# Antibody Fv variants against small nuclear ribonucleoprotein G

The target is small nuclear ribonucleoprotein G from Alveolata.

Target (residues unprefixed): MGIFKSGSPADLRRFMDKRLDIKLNGKRHIVGLLRGYDNFMNLVLENTVEVTSKGNKEIGTVIIRGNSVVMWECLDKVHIK

Starting Fv (heavy chain H:, light chain L:, each numbered sequentially): VH: QVQLQQSGADLVRPGASVKLSCTASGFTFTEYNMHWVKQRPEQGLEWIGRIDPESGETKYAPKFQDKATLTADTSSNTAYLQLSSLTSEDTAVYYCGRLDDKDSWGQGTTLTVSS VL: DIVMTQSQKLMSTSVGDRVSITCKASQIISIHLAWYQQKPGQSPKPLIYLAMKRHTGVPDRFTGSGSGTDFTLTINNVQSDDLADYFCLQDKNLPWTFGAGTKLELK

Predicted structure:
């Protein structure tokens, strides 16, 4: 599946309610369910896990600033036409 | 790249103690937890506990709280599992491992407790 | 303690088949589920973490799915090298617990 560095807002609609693996600034890594987004790639994620070198942390519902997103990938299967 | 080299097989008598080692290379030892797992044919895989080598903080499964002691030596990049008051139930293969996104296991150490 | 149940102890298959190995948790564990492969005399080999994320170097014919309590490891286009024991691990709550395993063998 493709990795997105600079995703477009239109692509995010296809990924609503899908689990996203997101790399953030500062080598941070989170995985959560996409529940919302805007035109600036600000994201609302639910049931979010932060993957750290000392274990995984559940961080619940979070808002992710679009400018902190380095890249992301959808972990759930998405139909490709 | 990531390698976990475990100490060799050991044969010990009941009532004794043993200290198994796990030497890490290919990553920064202090940045990751080290986990220990016991495997027996009839009992399967059992998580013993983990240690944070940087702080020395440990967590144990309740079943192993009075059996196992985890330590780490950051100068040698080596984690240790000490098992005390050995019985035949301690005969098993013991693994060390990083159980994170770069999951890697040592080759295992066979411990035989025999009278 | 969270009990991880793999209801199939042994599965027989043929090269080229698709097989699905299930793992059920006694409590909700969200996506805190990993899959391992183990061959006789070897240490476990990691396949999947976070229920669905493949470890580096794992072929894409291995896929993980599920969330909550019901999880599946699917192997598409089974190859002879895939014949092994497969088990799950929950890492949601201490103590971490493993499933008893599912052995995959040739018909």
């Amino acid at each position: 599946m493709g990795i997105f560095k600079s995703g477009s807002p239109a692509d995010l609609r296809r990924f609503m309610d899908k689990r996203l693996d997101i790399k953030l600034n500062g080598k941070r890594h989170i995985v959560g369910l996409l529940r919302g987004y805007d035109n600036f790639m600000n994201l609302v994620l639910e049931n979010t896990v932060e993957v750290t070198s000392k274990g995984n942390k559940e961080i619940g519902t979070v808002i992710i600033r679009g400018n902190s997103v380095v890249m992301w990938e959808c972990l759930d299967k998405v139909h490709i036409k | 790249q990531v390698q976990l080299q475990q100490s060799g097989a050991d044969l010990v008598r009941p009532g004794a103690s043993v200290k198994l080692s796990c030497t890490a290379s290919g990553f920064t030892f202090t940045e990751y937890n080290m986990h220990w797992v016991k495997q027996r044919p009839e009992q399967g895989l059992e998580w013993i506990g983990r240690i944070d080598p940087e702080s020395g903080e440990t967590k144990y499964a309740p079943k192993f709280q009075d059996k196992a002691t985890l330590t780490a030596d950051t100068s040698s990049n080596t984690a240790y599992l000490q098992l005390s008051s050995l019985t035949s139930e301690d005969t098993a293969v013991y693994y060390c491992g990083r159980l994170d996104d770069k999951d890697s296991w040592g080759q295992g150490t066979t411990l035989t407790v025999s009278s | 303690d969270i009990v991880m149940t793999q209801s199939q102890k042994l599965m027989s298959t043929s090269v080229g088949d698709r097989v699905s190995i299930t793992c059920k948790a006694s409590q909700i564990i969200s996506i805190h589920l990993a899959w391992y492969q183990q061959k006789p005399g070897q240490s476990p080999k990691p396949l999947i973490y976070l229920a669905m994320k493949r470890h580096t170097g794992v072929p894409d014919r291995f896929t993980g799915s599920g969330s909550g309590t019901d999880f599946t490891l699917t192997i598409n286009n089974v190859q002879s090298d895939d014949l092994a024991d497969y088990f799950c691990l929950q890492d949601k709550n201490l103590p971490w617990t493993f499933g008893a395993g599912t052995k995959l063998e040739l018909k």

All structures and binding outcomes here are computed predictions, not experimental measurements.

## The light-chain loops and CDR-H3

If L:K53H were made, binding would probably be compromised. The CDR-L2 lysine forms salt bridges with D21 and E73, whereas histidine hydrogen-bonds to D21 and lies against it and L75. A mostly neutral ring seems a poor exchange for the charge pairing, and the starting design remains the running best.

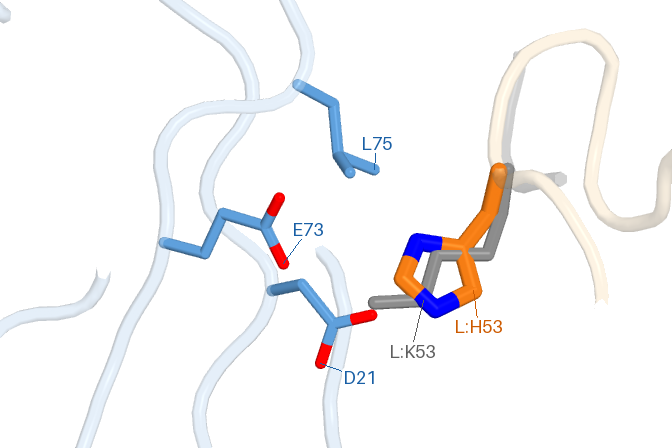
L:K53H near D21, E73 and L75, with the old side chain gray, the new one orange and target residues blue. Only one of the repeated predictions is pictured each time, with dashes for its possible hydrogen bonds; some don't hold up in repeat predictions, and the text doesn't count them.

H:N33R/L:H32F/L:Y49S/L:L50D likely gives a far poorer binder. H:N33 in CDR-H1 normally hydrogen-bonds to the K54 backbone, and L:H32 in CDR-L1 to E58, a bond phenylalanine cannot make. L:L50D also puts charge beside V31, V49 and V51. No reliable pose emerges, so the cause stays open.

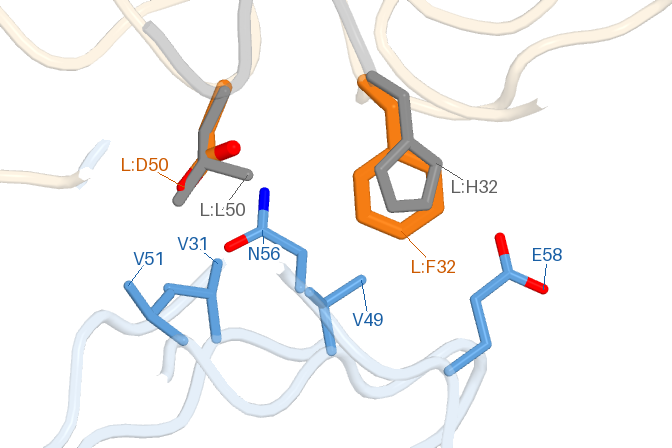
L:H32F and L:L50D laid onto the earlier pose, with V31, V49, V51 and E58.

The H:D101E variant is predicted to keep about the same affinity. The CDR-H3 aspartate rests on V51, while the longer glutamate only grazes H29. The swap is not retained.

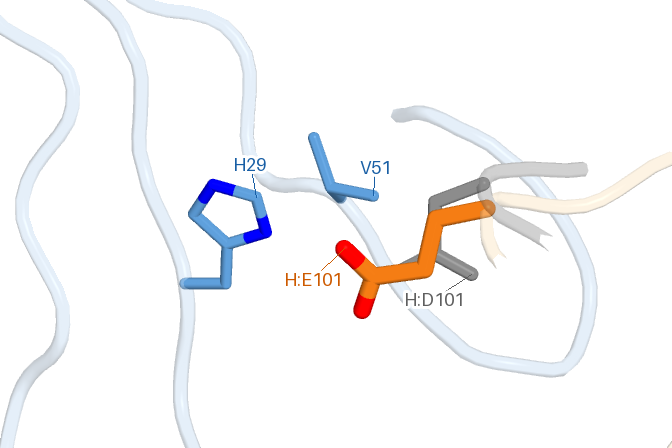
H:D101E with H29 and V51.

When H:Y32Q/H:M34I/H:E57D/H:D100N is introduced, the modelled complex is tighter. In CDR-H3, H:N100 hydrogen-bonds to the S53 backbone, which the aspartate only approached. H:Q32 gives up the tyrosine's packing on S53, and H:I34 and H:D57 make no lasting contact. The new bond is a plausible cause, though it is not isolated. This variant becomes the running best.

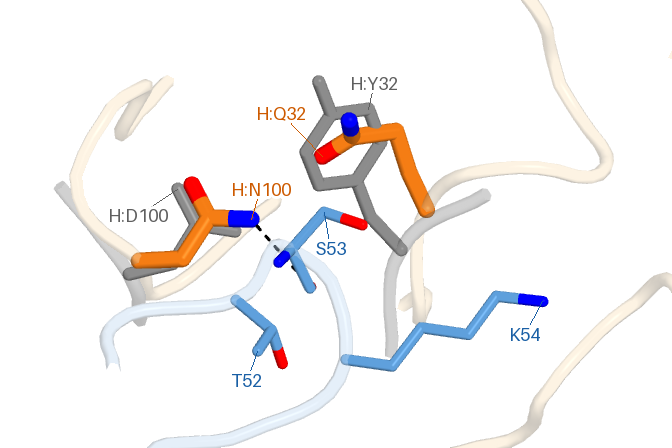
H:Y32Q and H:D100N beside T52, S53 and K54.

## CDR-H1 and CDR-L1

The H:N33Q/L:I31V/L:D91G change is predicted to hurt binding severely. It lengthens the amide that holds the K54 backbone, shortens the CDR-L1 side chain on R19 and removes a CDR-L3 acid near N56. The model cannot place this variant confidently, and no single swap can be blamed.

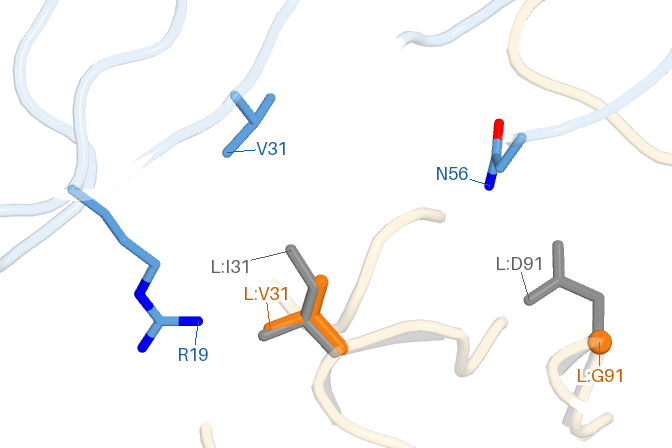
L:I31V and L:D91G with R19, V31 and N56.

If H:N33T/L:I31M/L:Y49L/L:D91S were made, binding would probably suffer. H:T33 keeps the backbone bond to K54 but no longer packs against it, and L:L49 and L:S91 lose faint contacts with H29 and N56. L:M31 extends from R19 to V31 and V49, but this added coverage apparently does not compensate.

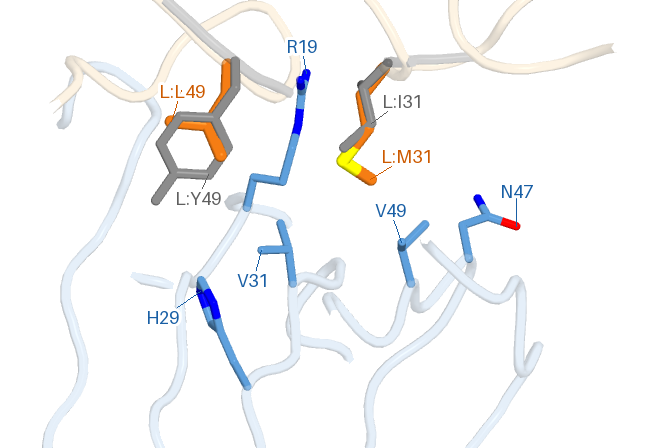
L:I31M and L:Y49L with R19, H29, V31 and V49.

H:E31W/H:E54Q/L:H32Y likely makes a much poorer binder. It removes the CDR-H2 charge paired with K54, adds bulk where the H:E31 backbone bonds to S53, and enlarges the ring between V49 and E58. Any of these could contribute, and the pose is unresolved.

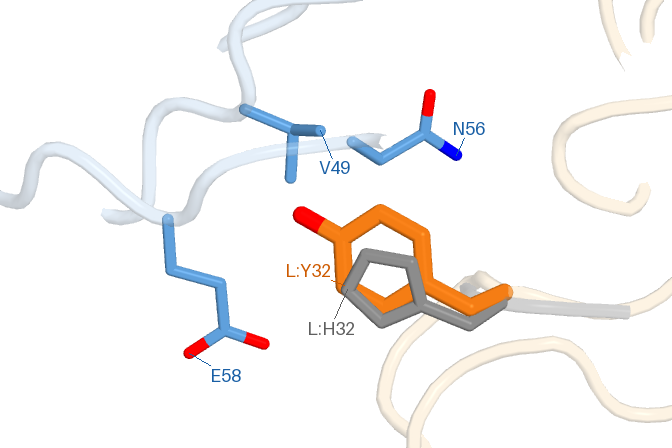
L:H32Y laid onto the earlier pose, with V49, N56 and E58.

The H:N33E/L:H32M/L:M52W variant is expected to lose much of its affinity. Methionine cannot replace the histidine's hydrogen bond to E58, and tryptophan may crowd the CDR-L2 site on R19 and L75. With no dependable pose, nothing shows that H:E33 pairs with nearby K54.

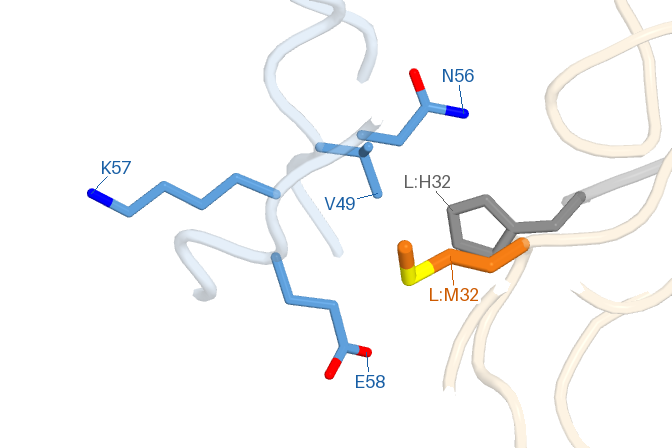
L:H32M with V49, N56 and E58.

## The valine patch and its edges

When L:L50F is introduced, the predicted complex is far weaker. The CDR-L2 leucine sits against V31, and with phenylalanine the model finds no convincing arrangement. Both are nonpolar, so this lone swap suggests a limit on size or shape.

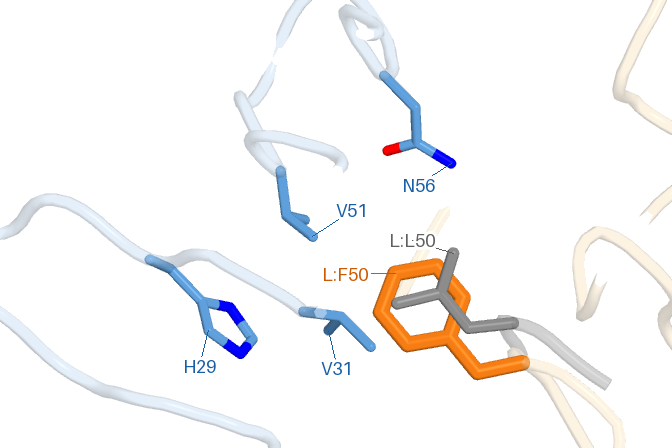
L:L50F with H29, V31 and V51.

The H:D101E/L:D91E/L:L94V change is predicted to help binding. H:E101 now hydrogen-bonds to H29 in place of the aspartate's V51 contact, while L:I31 gains packing on V31 and L:L50 on V51. In CDR-L3, L:E91 still only skims N56 and L:V94 has no steady partner. Since H:D101E alone was neutral earlier, the gain may depend on the accompanying swaps or the changed background. All three enter the running best.

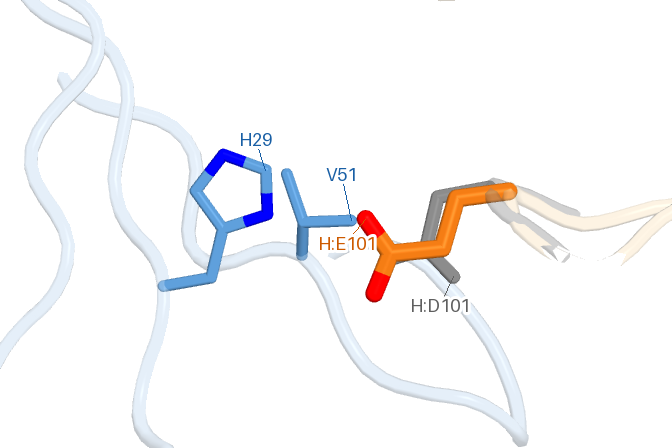
H:D101E with H29 and V51.

If L:I31E were made, binding would probably be badly compromised. Isoleucine covers R19, V31 and V49, whereas glutamate forms a salt bridge with R19 and loses both valines. Nonpolar coverage appears to be worth more here than a charge pair.

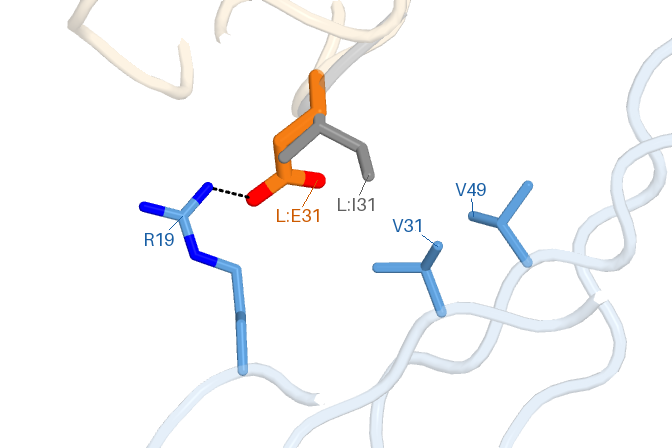
L:I31E with R19, V31 and V49.

L:K53I likely yields a better binder. Isoleucine gives up the salt bridges with D21 and E73 and keeps the packing on L75. Around it, L:Y49 settles on H29, H:E101 gains V51 and L:L50 shifts from V51 to V31. A fully nonpolar side chain may suit L75 and let its neighbors seat better, while the polar histidine tried earlier may have served neither packing nor charge pairing well. The swap joins the running best.

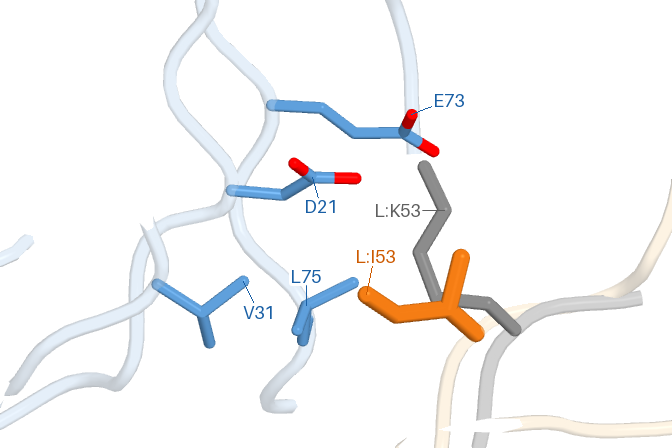
L:K53I with D21, V31, E73 and L75.

## The S53–K54 loop and the adjoining strands

The H:D52N/H:E101G/L:Y49L/L:I53E variant is predicted to lose affinity sharply. It neutralizes a CDR-H2 partner of K54, removes the side chains that engage H29 and places an acid near D21 and L75. The binding mode becomes uncertain, leaving these liabilities inseparable.

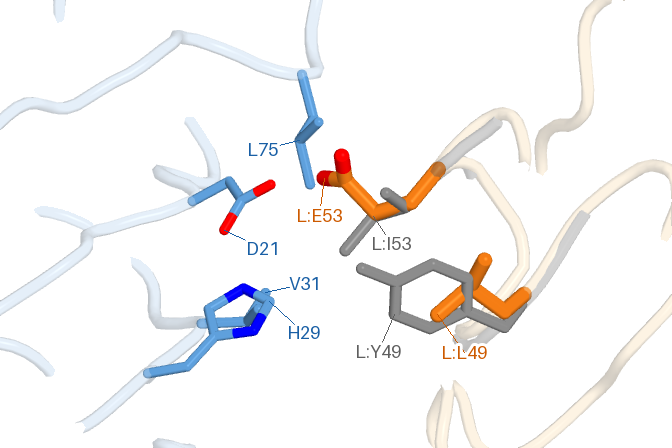
L:I53E and L:Y49L laid onto the earlier pose, with D21, H29 and L75.

When H:Q32Y/H:N33Y/L:M52F/L:W96Y is introduced, the modelled complex is weaker. H:Y32 restores packing on S53, L:F52 keeps R19 and L75, and L:Y96 has no steady contact. However, H:Y33 lies on K54 without bonding to its backbone, H:N100 switches from the S53 backbone to N56, and L:I31 leaves R19. The lost backbone bonds may explain the decline.

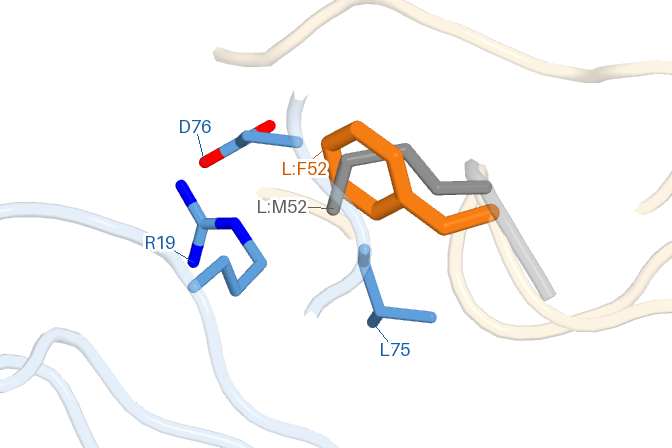
L:M52F with R19, L75 and D76.

The H:D52L/H:N100Q/L:I31L/L:L50G change is expected to hurt binding greatly. It removes a salt bridge to K54, lengthens the amide bonded to S53, and reshapes or deletes side chains covering the valines. No trustworthy pose is available to tell these effects apart.

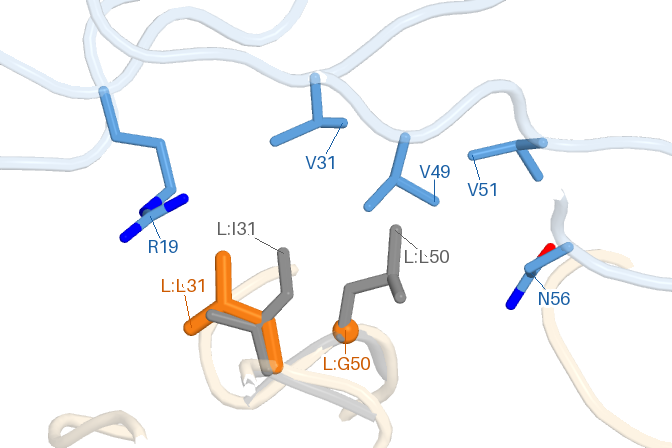
L:I31L and L:L50G laid onto the earlier pose, with R19, V31 and V49.

If H:E31P/H:Q32R/L:L50F were made, binding would probably be heavily compromised. Proline constrains the backbone that bonds to S53, and arginine brings positive charge near K54. The placement is unreliable, but L:L50F was already damaging alone and could suffice.

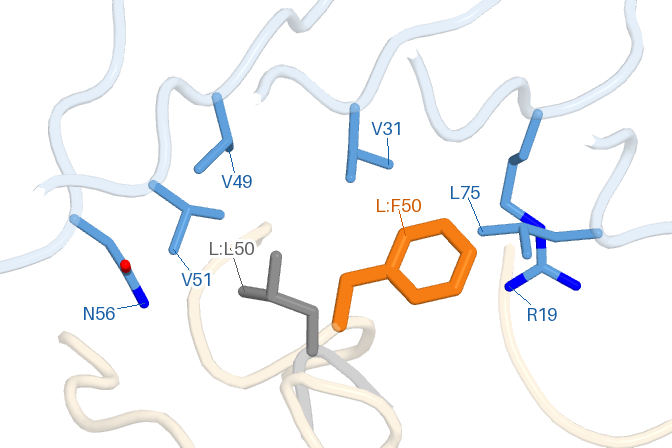
L:L50F with V31, V49 and V51.

H:D52G/H:N100G/L:S30D/L:Y49W likely produces a far poorer binder. The glycines lose their contacts with K54 and S53, and the hold of H:T30, H:N33 and H:E54 on K54 also weakens or disappears. In CDR-L1, L:D30 sits near the like charge of E58. L:W49 spreads from H29 onto V51, which apparently cannot offset the released loop.

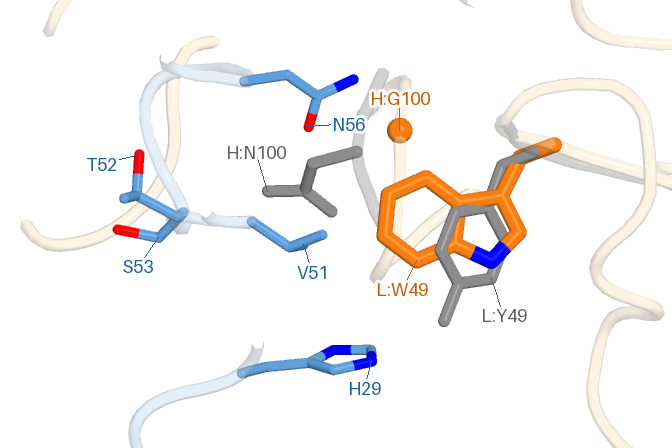
L:Y49W and H:N100G with H29, V51, S53 and N56.

## The complete complex

The best design overall carries H:Y32Q/H:M34I/H:E57D/H:D100N/H:D101E and L:K53I/L:D91E/L:L94V. It is predicted to bind far better than the starting Fv, with a confidently modelled interface.

Final design: VH: QVQLQQSGADLVRPGASVKLSCTASGFTFTEQNIHWVKQRPEQGLEWIGRIDPESGDTKYAPKFQDKATLTADTSSNTAYLQLSSLTSEDTAVYYCGRLNEKDSWGQGTTLTVSS VL: DIVMTQSQKLMSTSVGDRVSITCKASQIISIHLAWYQQKPGQSPKPLIYLAMIRHTGVPDRFTGSGSGTDFTLTINNVQSDDLADYFCLQEKNVPWTFGAGTKLELK

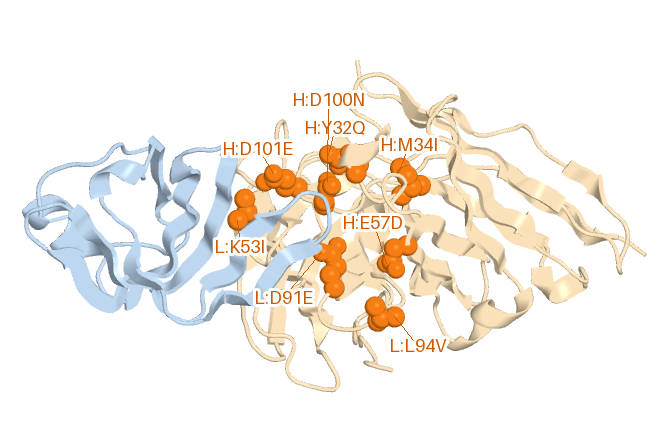
The final complex, with the target pale blue, the binder pale orange and side chains that differ from the start as orange spheres.

## What the target wants from a binder

At the S53–K54 loop, the predictions favor a polar grip from the heavy chain. The acids H:D52 and H:E54 pair with K54, the short amides H:N33 and H:N100 bond to the loop's backbone, and the backbones of H:T30 and H:E31 add hydrogen bonds. Every variant that replaces H:N33, H:D52 or H:E54 fares worse, though always alongside other swaps.

On the strands and at L75, they favor medium-sized nonpolar side chains: L:I31 on R19 and V49, L:L50 on V31 and V49, L:M52 on R19 and L75, and L:I53 on L75. Around this patch, L:H32 and L:K92 give E58 a hydrogen bond and a positive partner, while H:E101 and the framework residue L:Y49 engage H29.

Single swaps argue most directly against glutamate at L:31, phenylalanine at L:50 and histidine at L:53. Combined swaps also caution against acids near D21 or E58 and glycines at contact positions. Where a salt bridge competes with nonpolar packing, as at L:31 and L:53, the predictions favor the aliphatic side chain.